# Reading a minibinder interface on a DUF4145 protein

The binder covered a largely hydrophobic helical surface, bordered by a loop rich in aromatic and acidic side chains. This surface belonged to a DUF4145 domain-containing protein from Nocardioides pocheonensis, of which the sequence shown may be a single domain.

Target: MKVLLPVSALQLISYAHLVEELPAGDPYHLTDKQWHAKSLGTIGQLRNVLKVAGVDMSVPKHFARLAKVQADITDHSLPVPDALDCVVRLRNKVAHPKQKHAKNWTTEEWAETGFVATTMFNVAMLWWLNYDERYLGKTSEYRGAGDSIYVPWHNP

The starting design was a 63-residue minibinder that laid two helices against it.

Starting binder: MSFEFFDQGMEILQRVLDRSERRSSDSSDPSSPEPKKIRKKIEFVLRILLYLKKIEKEYQKKA

In silico complex, binder last:
């Protein structure tokens, strides 16, 4: 459940925004048919809303476990996977447990990837609800316990 | 992790509600569509969190 819940919540918000809220002329608008297309996939469902919300999808260097997941899923003939790729790969392991020659990731790798997925949802939710002030995050390097930072779209 | 997810989501909704109350007391216009639109979105996010919490509870009961 560590990555499944935040990814599911992200999908629900992304559908509400990209399919239902955006007008048909918007370059990010998706029809219901496009949303369900297999070629889009979970990454395609989430990437644009996370990008618009300003979520940093790089793998932070101090997240050694997420960096290990990134290395585990890297195909050197393809672009380097980002944090969203890692989140979705682990989510797919949970959603399709029989499918895999995927690695058995450790409890710590699941937990760290789950924290990243939860942060992605929190930022996307704040953005979608038009919140523009400070919030508390759980990511460690830039936030201590009790510290707050501005949302990425904050206007000084 | 799962408990932290719901707790964080509910805290964020509370922050959004608190900001909305400050803006309402400053210059709210009851006929404006903006406050109604935001309330619908808050309600939708609350339903997401409650639904996912229910699903997690059902999963735990079967384990």
């Amino acid at each position: 459940m560590k990555v499944l819940l935040p990814v599911s919540a992200l999908q629900l918000i992304s559908y509400a925004h990209l399919v239902e809220e955006l007008p048909a002329g918007d370059p990010y608008h998706l029809t219901d048919k496009q949303w369900h297309a297999k070629s889009l996939g979970t990454i395609g469902q989430l990437r644009n809303v996370l990008k618009v919300a300003g979520v940093d999808m790089s793998v932070p260097k101090h997240f050694a476990r997420l960096a290990k997941v990134q290395a585990d899923i890297t195909d050197h003939s393809l672009p380097v996977p980002d944090a969203l790729d890692c989140v979705v790969r682990l989510r797919n392991k949970v959603a399709h447990p029989k499918q895999k020659h995927a690695k058995n990731w450790t409890t710590e790798e699941w937990a760290e990837t789950g924290f990243v997925a939860t942060t992605m949802f929190n930022v996307a939710m704040l953005w979608w609800l038009n919140y523009d002030e400070r919030y508390l995050g759980k990511t460690s390097e830039y936030r201590g316990a009790g510290d707050s930072i501005y949302v990425p779209w904050h206007n000084p | 992790m799962s408990f932290e997810f719901f707790d964080q989501g509910m805290e964020i909704l509370q922050r959004v509600l608190d900001r909305s109350e400050r803006r309402s007391s400053d210059s709210s216009d009851p006929s404006s569509p903006e406050p109604k639109k935001i309330r619908k979105k808050i309600e939708f996010v609350l339903r997401i969190l409650l639904y996912l919490k229910k699903i997690e509870k059902e999963y735990q009961k079967k384990a």

All structures and binding outcomes here were predicted from models of the interface, and none was measured. In each round, mutations were made in the best binder so far, called the template, which was replaced only when a variant outranked it.

## 1. Phe5Arg and Glu56Val

In the first helix, binder Phe5 packed on target Leu5, Pro6, Thr118 and Phe121. In the second, Glu56 touched target Met1 and Leu5. The pair was worth a look, because it impaired predicted binding. No reliable pose emerged. Putting a charge in a mostly nonpolar site was a plausible cause, although the two mutations could not be separated.

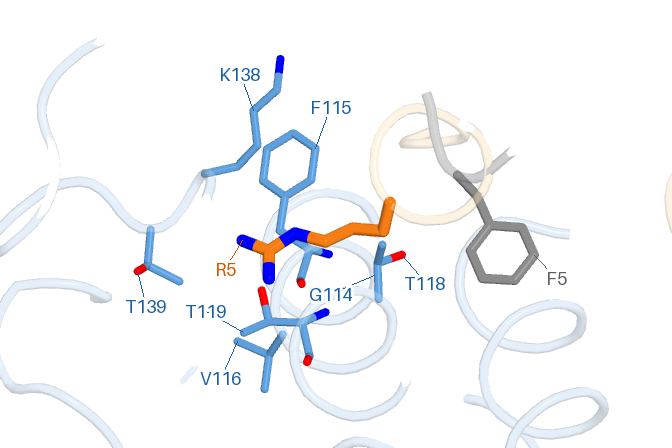
Phe5Arg laid onto the template's pose near target Phe115, Thr118 and Thr119, with the old side chain gray, the new one orange and target residues blue. Dashes in these pictures mark polar contacts in a single prediction; some don't hold up in repeat predictions, and the text doesn't count them.

## 2. Arg19Lys and Ile42Val

Binder Arg19 formed a salt bridge with target Asp132 and rested on Tyr131 and Glu133, while Ile42 grazed target Leu129. The variant was predicted to bind about equally well. Lys19 paired with both acidic residues but left Tyr131, and Val42 still grazed Leu129. Preserving charge at one site and hydrophobicity at the other apparently sufficed.

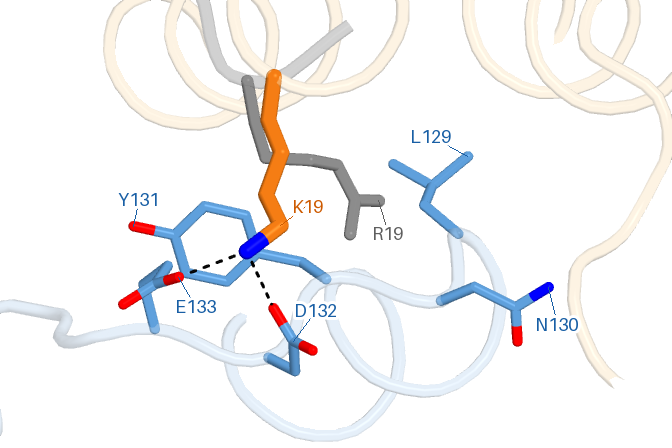
Arg19Lys beside target Tyr131, Asp132 and Glu133.

## 3. Lys41Leu and Val45Gln

Binder Lys41 formed a salt bridge with target Glu21, packed on Trp128 and hydrogen-bonded to its backbone. Val45 sat against target Met125, Trp128 and Leu129. The variant was predicted to be strongly affinity-lowering, and its placement was uncertain. Either mutation could have been responsible: leucine cannot make lysine's polar bonds, and glutamine brought an amide into a greasy patch.

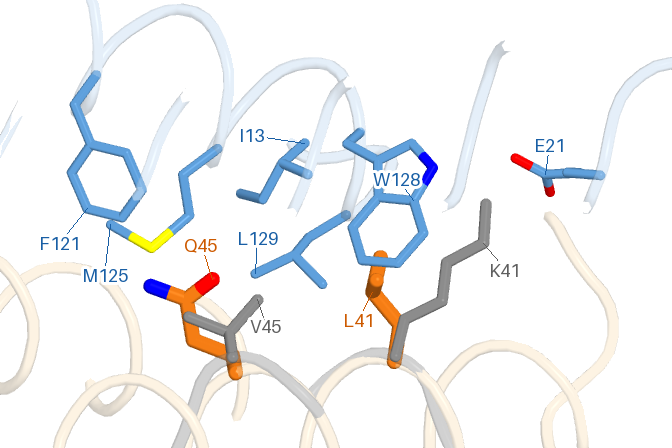
Lys41Leu and Val45Gln laid onto the template's pose, near target Glu21, Met125, Trp128 and Leu129.

## 4. Lys41Trp

This round changed only binder Lys41, the partner of target Glu21 and Trp128. The variant lost much of its predicted affinity and had no dependable pose. Tryptophan is bulky and uncharged, so this result, like the leucine one, suggested that the site needed a flexible, positive side chain.

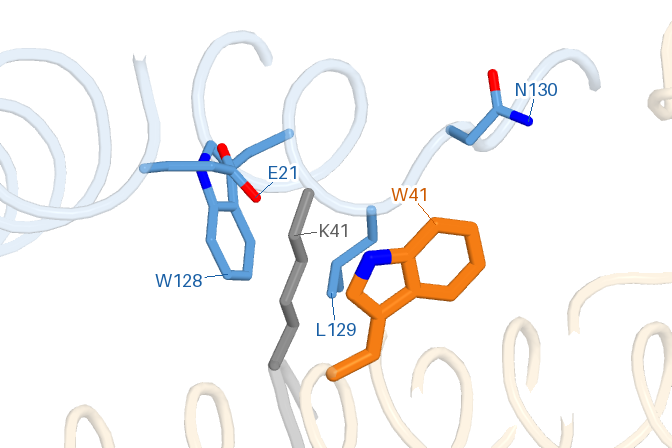
Lys41Trp near target Glu21, Trp128 and Leu129.

## 5. Ile42Phe

Binder Ile42, in the second helix, made only glancing contact with target Leu129. When binding was modelled for the variant, the result was parity with the template. The ring touched Leu129 just as lightly. Since valine had also been tolerated, this position probably lay too far toward the rim for size to matter.

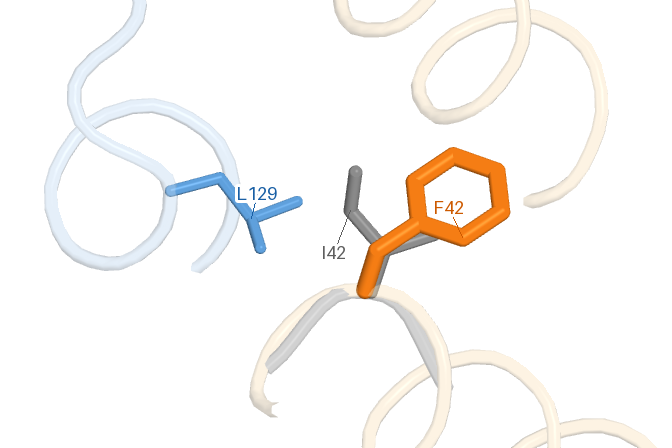
Ile42Phe beside target Leu129.

## 6. Phe44Leu and Glu56Ile

Binder Phe44 lay against target Ala16 and Trp128, and Glu56 against target Met1 and Leu5. The modelled interface after these mutations was less stable, with no well-defined pose. Leucine may have covered Trp128 less well than a ring did, but the loss of Glu56, shared with round 1, was an equally open explanation.

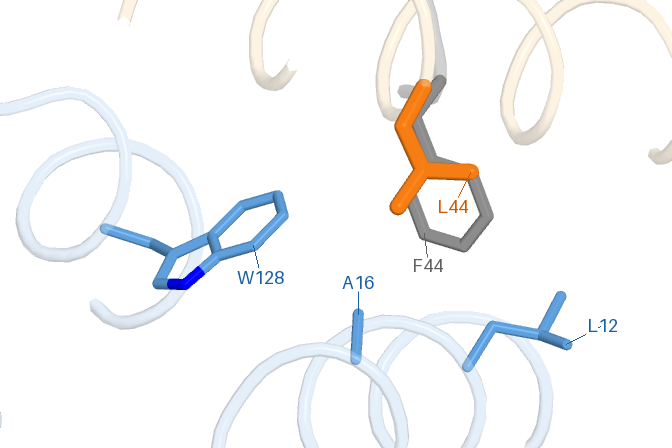
Phe44Leu near target Leu12, Ala16 and Trp128.

## 7. Leu52Met

Binder Leu52 packed on target Leu5 and Ala9. Methionine here left predicted binding essentially unmoved. It kept both contacts and reached target Ser8, while binder Phe5 and Phe6 lost touch with target Leu5. The gain and the losses may have cancelled.

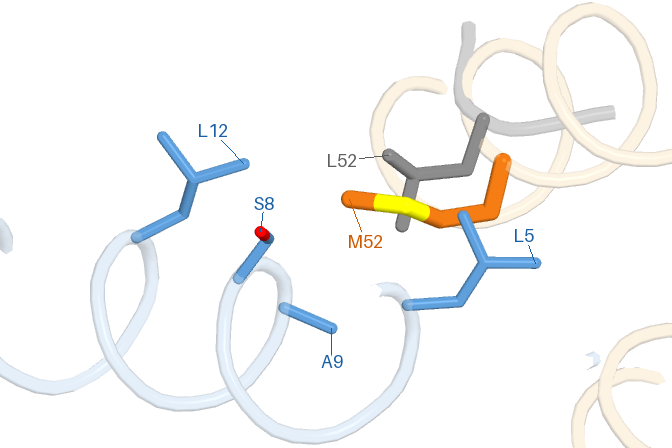
Leu52Met among target Leu5, Ser8, Ala9 and Leu12.

## 8. Ile12Leu

Binder Ile12, in the first helix, sat on target Asn122, Met125 and Leu126. The variant was predicted to bind better and became the template. Leu12 kept those neighbors and added target Tyr135, while binder Lys41 picked up target Leu129. Leucine branches farther from the backbone than isoleucine, which probably fitted the same volume more closely to this site.

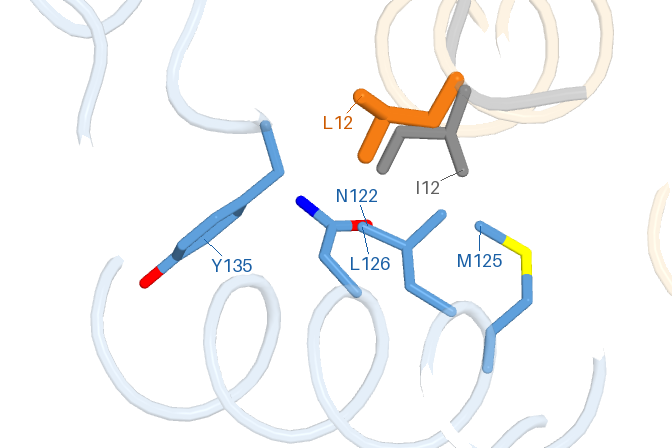
Ile12Leu among target Asn122, Met125, Leu126 and Tyr135.

## 9. Phe6Asn and Arg19Lys

Binder Phe6 packed on target Leu5. Arg19 touched target Tyr131 and now bridged to both Asp132 and Glu133. The combination was computed to be sharply affinity-lowering.

The pose shifted, and Asn6 made no lasting contact, although Lys19 kept both salt bridges. Binder Phe5 left target Leu5 and Pro6, and binder Gln8 lost its hydrogen bond to target Asn122. Lysine had been tolerated in round 2, so suspicion fell on the missing ring, though Phe6Asn was never tried alone.

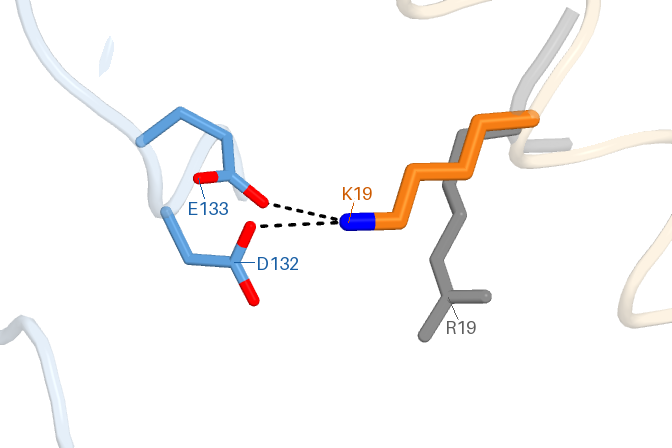
Arg19Lys beside target Asp132 and Glu133, with the old binder laid onto the new pose.

## 10. Leu49Thr and Glu56Ser

In the second helix, binder Leu49 packed on target Phe121 and Glu56 on target Leu5. The variant suffered a large loss of predicted affinity. Neither new residue held a contact. Binder Phe5 also left target Leu5, and the bond from binder Gln8 to target Asn122 disappeared. The shorter, polar side chains presumably left this end underpacked, in unknown shares.

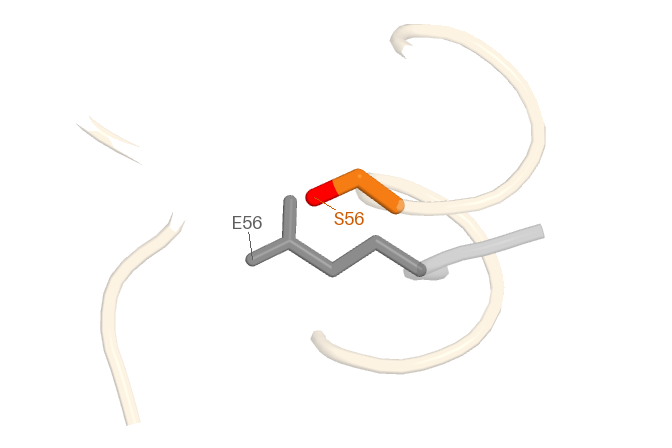
Glu56Ser, with the old binder laid onto the new pose and no target residue near enough to draw.

## 11. Ile48Met

Binder Ile48 rested on target Ala9 and Leu12. Modelled binding for the variant came out level with the template. Met48 kept both partners and extended to target Ile13 and Phe121. The extra contacts brought no advantage, perhaps because ordering a flexible side chain has its own cost.

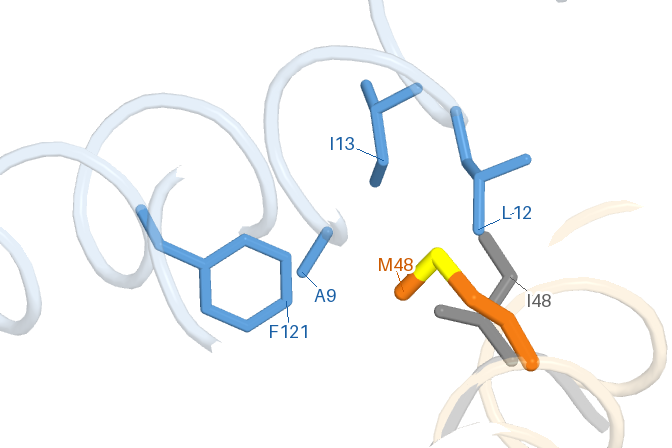
Ile48Met among target Ala9, Leu12, Ile13 and Phe121.

## 12. Lys37His and Leu49Ala

Binder Lys37 formed a salt bridge with target Glu21, and Leu49 covered target Phe121. The interface after these mutations was predicted to be far less stable, and the binder could not be placed reliably. Histidine is mostly neutral, and alanine was probably too short to reach Phe121, so either mutation could have removed an anchor.

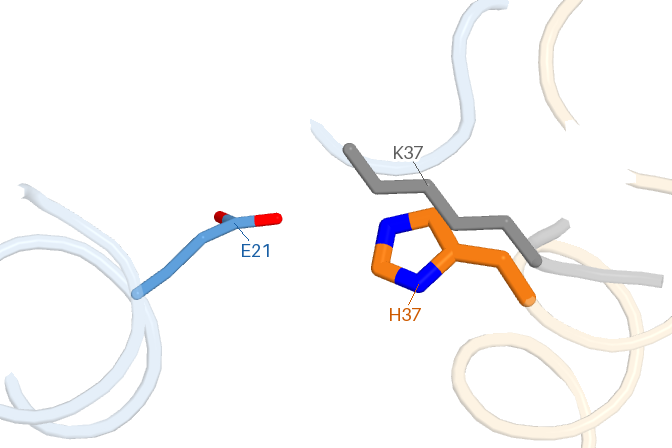
Lys37His near target Glu21.

## 13. Arg19Tyr and Lys40Arg

Binder Arg19 lay along target Tyr131, Asp132 and Glu133, pairing with both acids, whereas Lys40 had no regular partner. Together the mutations improved predicted binding, and both entered the template.

Tyr19 packed on all three loop residues, and Arg40 stayed unengaged. Binder Arg23 lost its salt bridge to target Asp132, but binder Arg22 gained one to Glu133, and binder Glu34 hydrogen-bonded to target Asn130. A broad ring may have suited the loop while a neighbor supplied the charge, though tyrosine's contribution was not isolated.

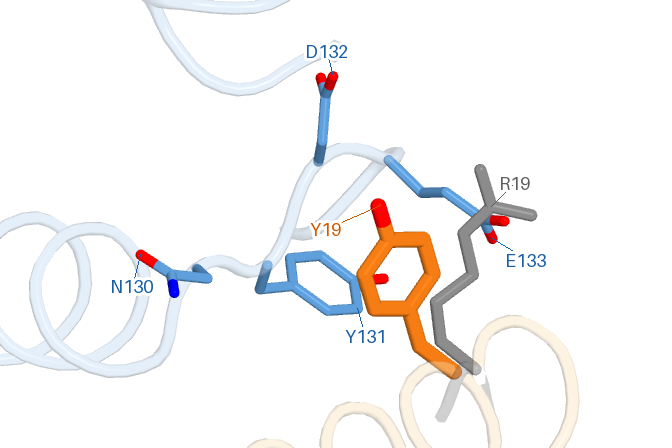
Arg19Tyr against target Tyr131, Asp132 and Glu133.

## 14. Lys41Arg

Binder Lys41 bonded to target Glu21 and the Trp128 backbone, and packed on Trp128 and Leu129. The arginine variant was expected to bind about as well. It kept everything except the Leu129 contact. Set beside leucine and tryptophan, this supported the inference that a long, positive hydrogen-bond donor was what mattered.

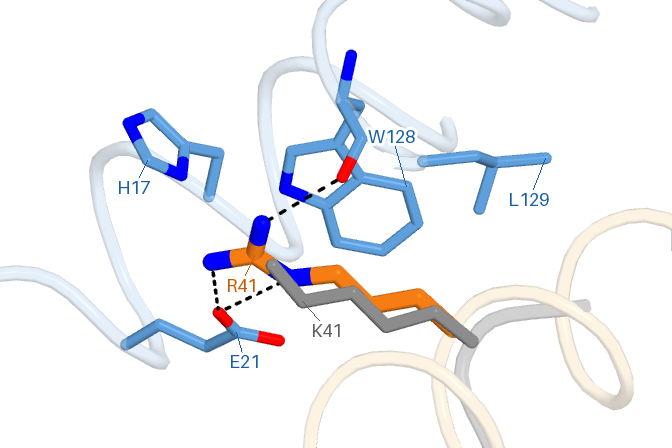
Lys41Arg near target Glu21, Trp128 and Leu129.

## 15. Leu49Asp

Binder Leu49, which packed on target Phe121, was changed alone. The variant was predicted to be heavily affinity-lowering. Asp49 held no contact, and the surrounding packing rearranged: binder Phe6 moved from target Leu5 to Phe121, Phe5 left target Thr118, and Gln8 released target Asn122. With the threonine and alanine variants, this suggested that Phe121 needed a sizeable nonpolar partner.

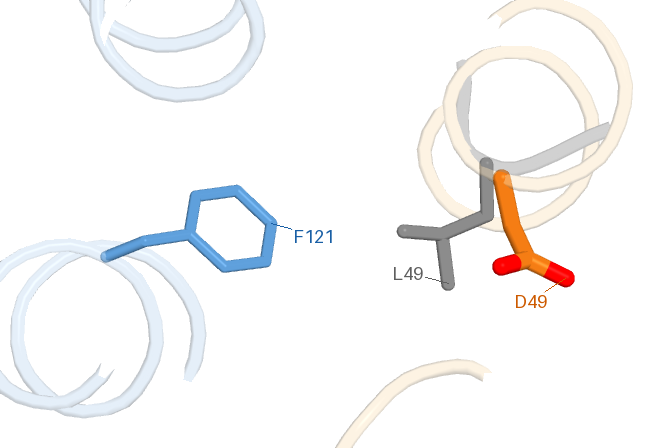
Leu49Asp near target Phe121.

## 16. Met1Ser and Val16Ala

Binder Met1 had no persistent contact in this template, and Val16 packed on target Leu129 and Tyr131. The variant gained predicted affinity, and both mutations were carried forward. Ser1 brushed target Lys2, Ala16 kept both partners, and binder Lys41 lost target Leu129. Alanine favors helices and may have eased the fit, but the contacts did not explain the gain.

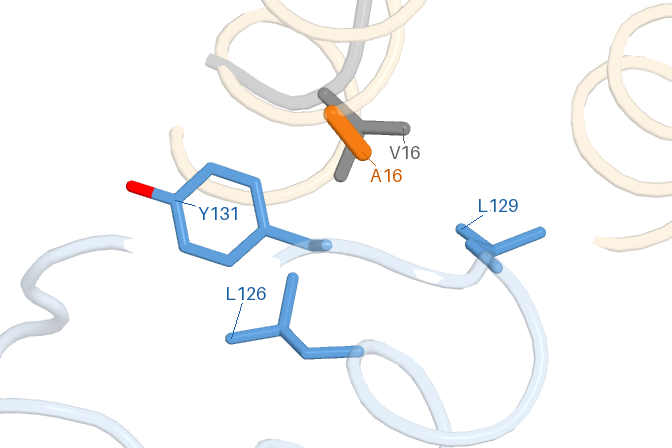
Val16Ala beside target Leu126, Leu129 and Tyr131.

## 17. Ser2Ile and Val45Phe

Binder Ser2 skimmed target Leu5, while Val45 nestled against target Met125, Trp128 and Leu129. Modelled binding fell far below the template's, and no pose was trustworthy. A ring may have overfilled the site at position 45. Together with the glutamine variant, this hinted at a need for something small and nonpolar, although both came with a second mutation.

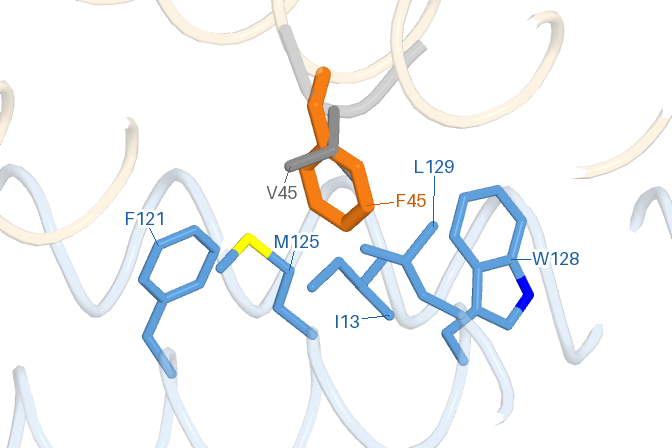
Val45Phe among target Phe121, Met125, Trp128 and Leu129.

## 18. Ile55Met and Lys61Arg

Binder Ile55 and Lys61, late in the second helix, had no regular contact with the target. The modelled interface was about as stable as before. Neither new residue found a partner, which probably explained why these conservative swaps mattered so little.

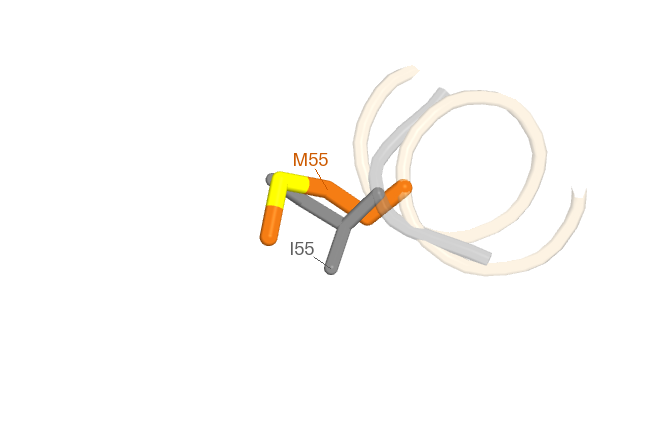
Ile55Met, with no target residue close enough to be shown.

## 19. Leu13Phe and Tyr19Ser

Binder Leu13 lightly touched target Met125 and Leu129, and Tyr19 spanned target Tyr131, Asp132 and Glu133. The pair impaired predicted binding. Phe13 packed more fully on both its partners, but binder Leu12 lost target Met125, and Ser19 reached only Tyr131. Crowding was one possible cause. Another was reduced coverage of the acidic residues, which arginine, lysine and tyrosine had all reached.

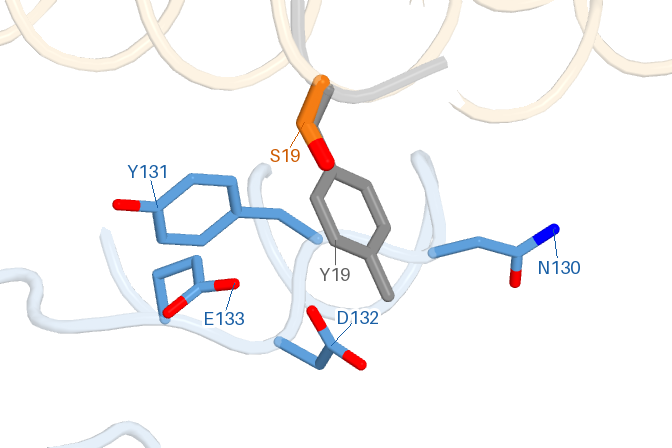
Tyr19Ser near target Tyr131, Asp132 and Glu133.

## The best design and what the target wanted

The best design came from round 16 and carried Met1Ser, Ile12Leu, Val16Ala, Arg19Tyr and Lys40Arg. Its modelled interface was confident, and it was predicted to bind far better than the start.

Final binder: SSFEFFDQGMELLQRALDYSERRSSDSSDPSSPEPKKIRRKIEFVLRILLYLKKIEKEYQKKA

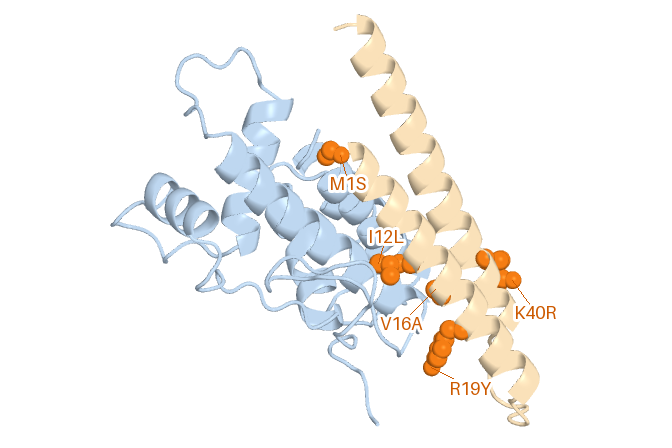
The final complex, with the target pale blue, the binder pale orange and side chains that differ from the start as orange spheres.

The predictions favored a closely fitted hydrophobic core. Single mutations supported leucine at binder position 12, reaching target Tyr135, and at 49, covering target Phe121. Paired mutations gave weaker support for phenylalanine at binder positions 5, 6 and 44 and for valine at 45. Positions 48 and 52 accepted methionine without benefit, and 42 tolerated nonpolar residues of different sizes.

Around that core, the models favored lysine or arginine at binder position 41, facing target Glu21 and the Trp128 backbone. Along the target loop from Tyr131 to Glu133, they preferred a large residue at binder position 19, with the best design holding tyrosine there and alanine at 16.

The clearest things to avoid, by these predictions, were an uncharged residue at binder position 41 and a small or polar one at 49. Polar replacements for the phenylalanines, added bulk or polarity at 45, and the loss of Lys37 or Glu56 also accompanied poorer predicted binding, though none was tested alone.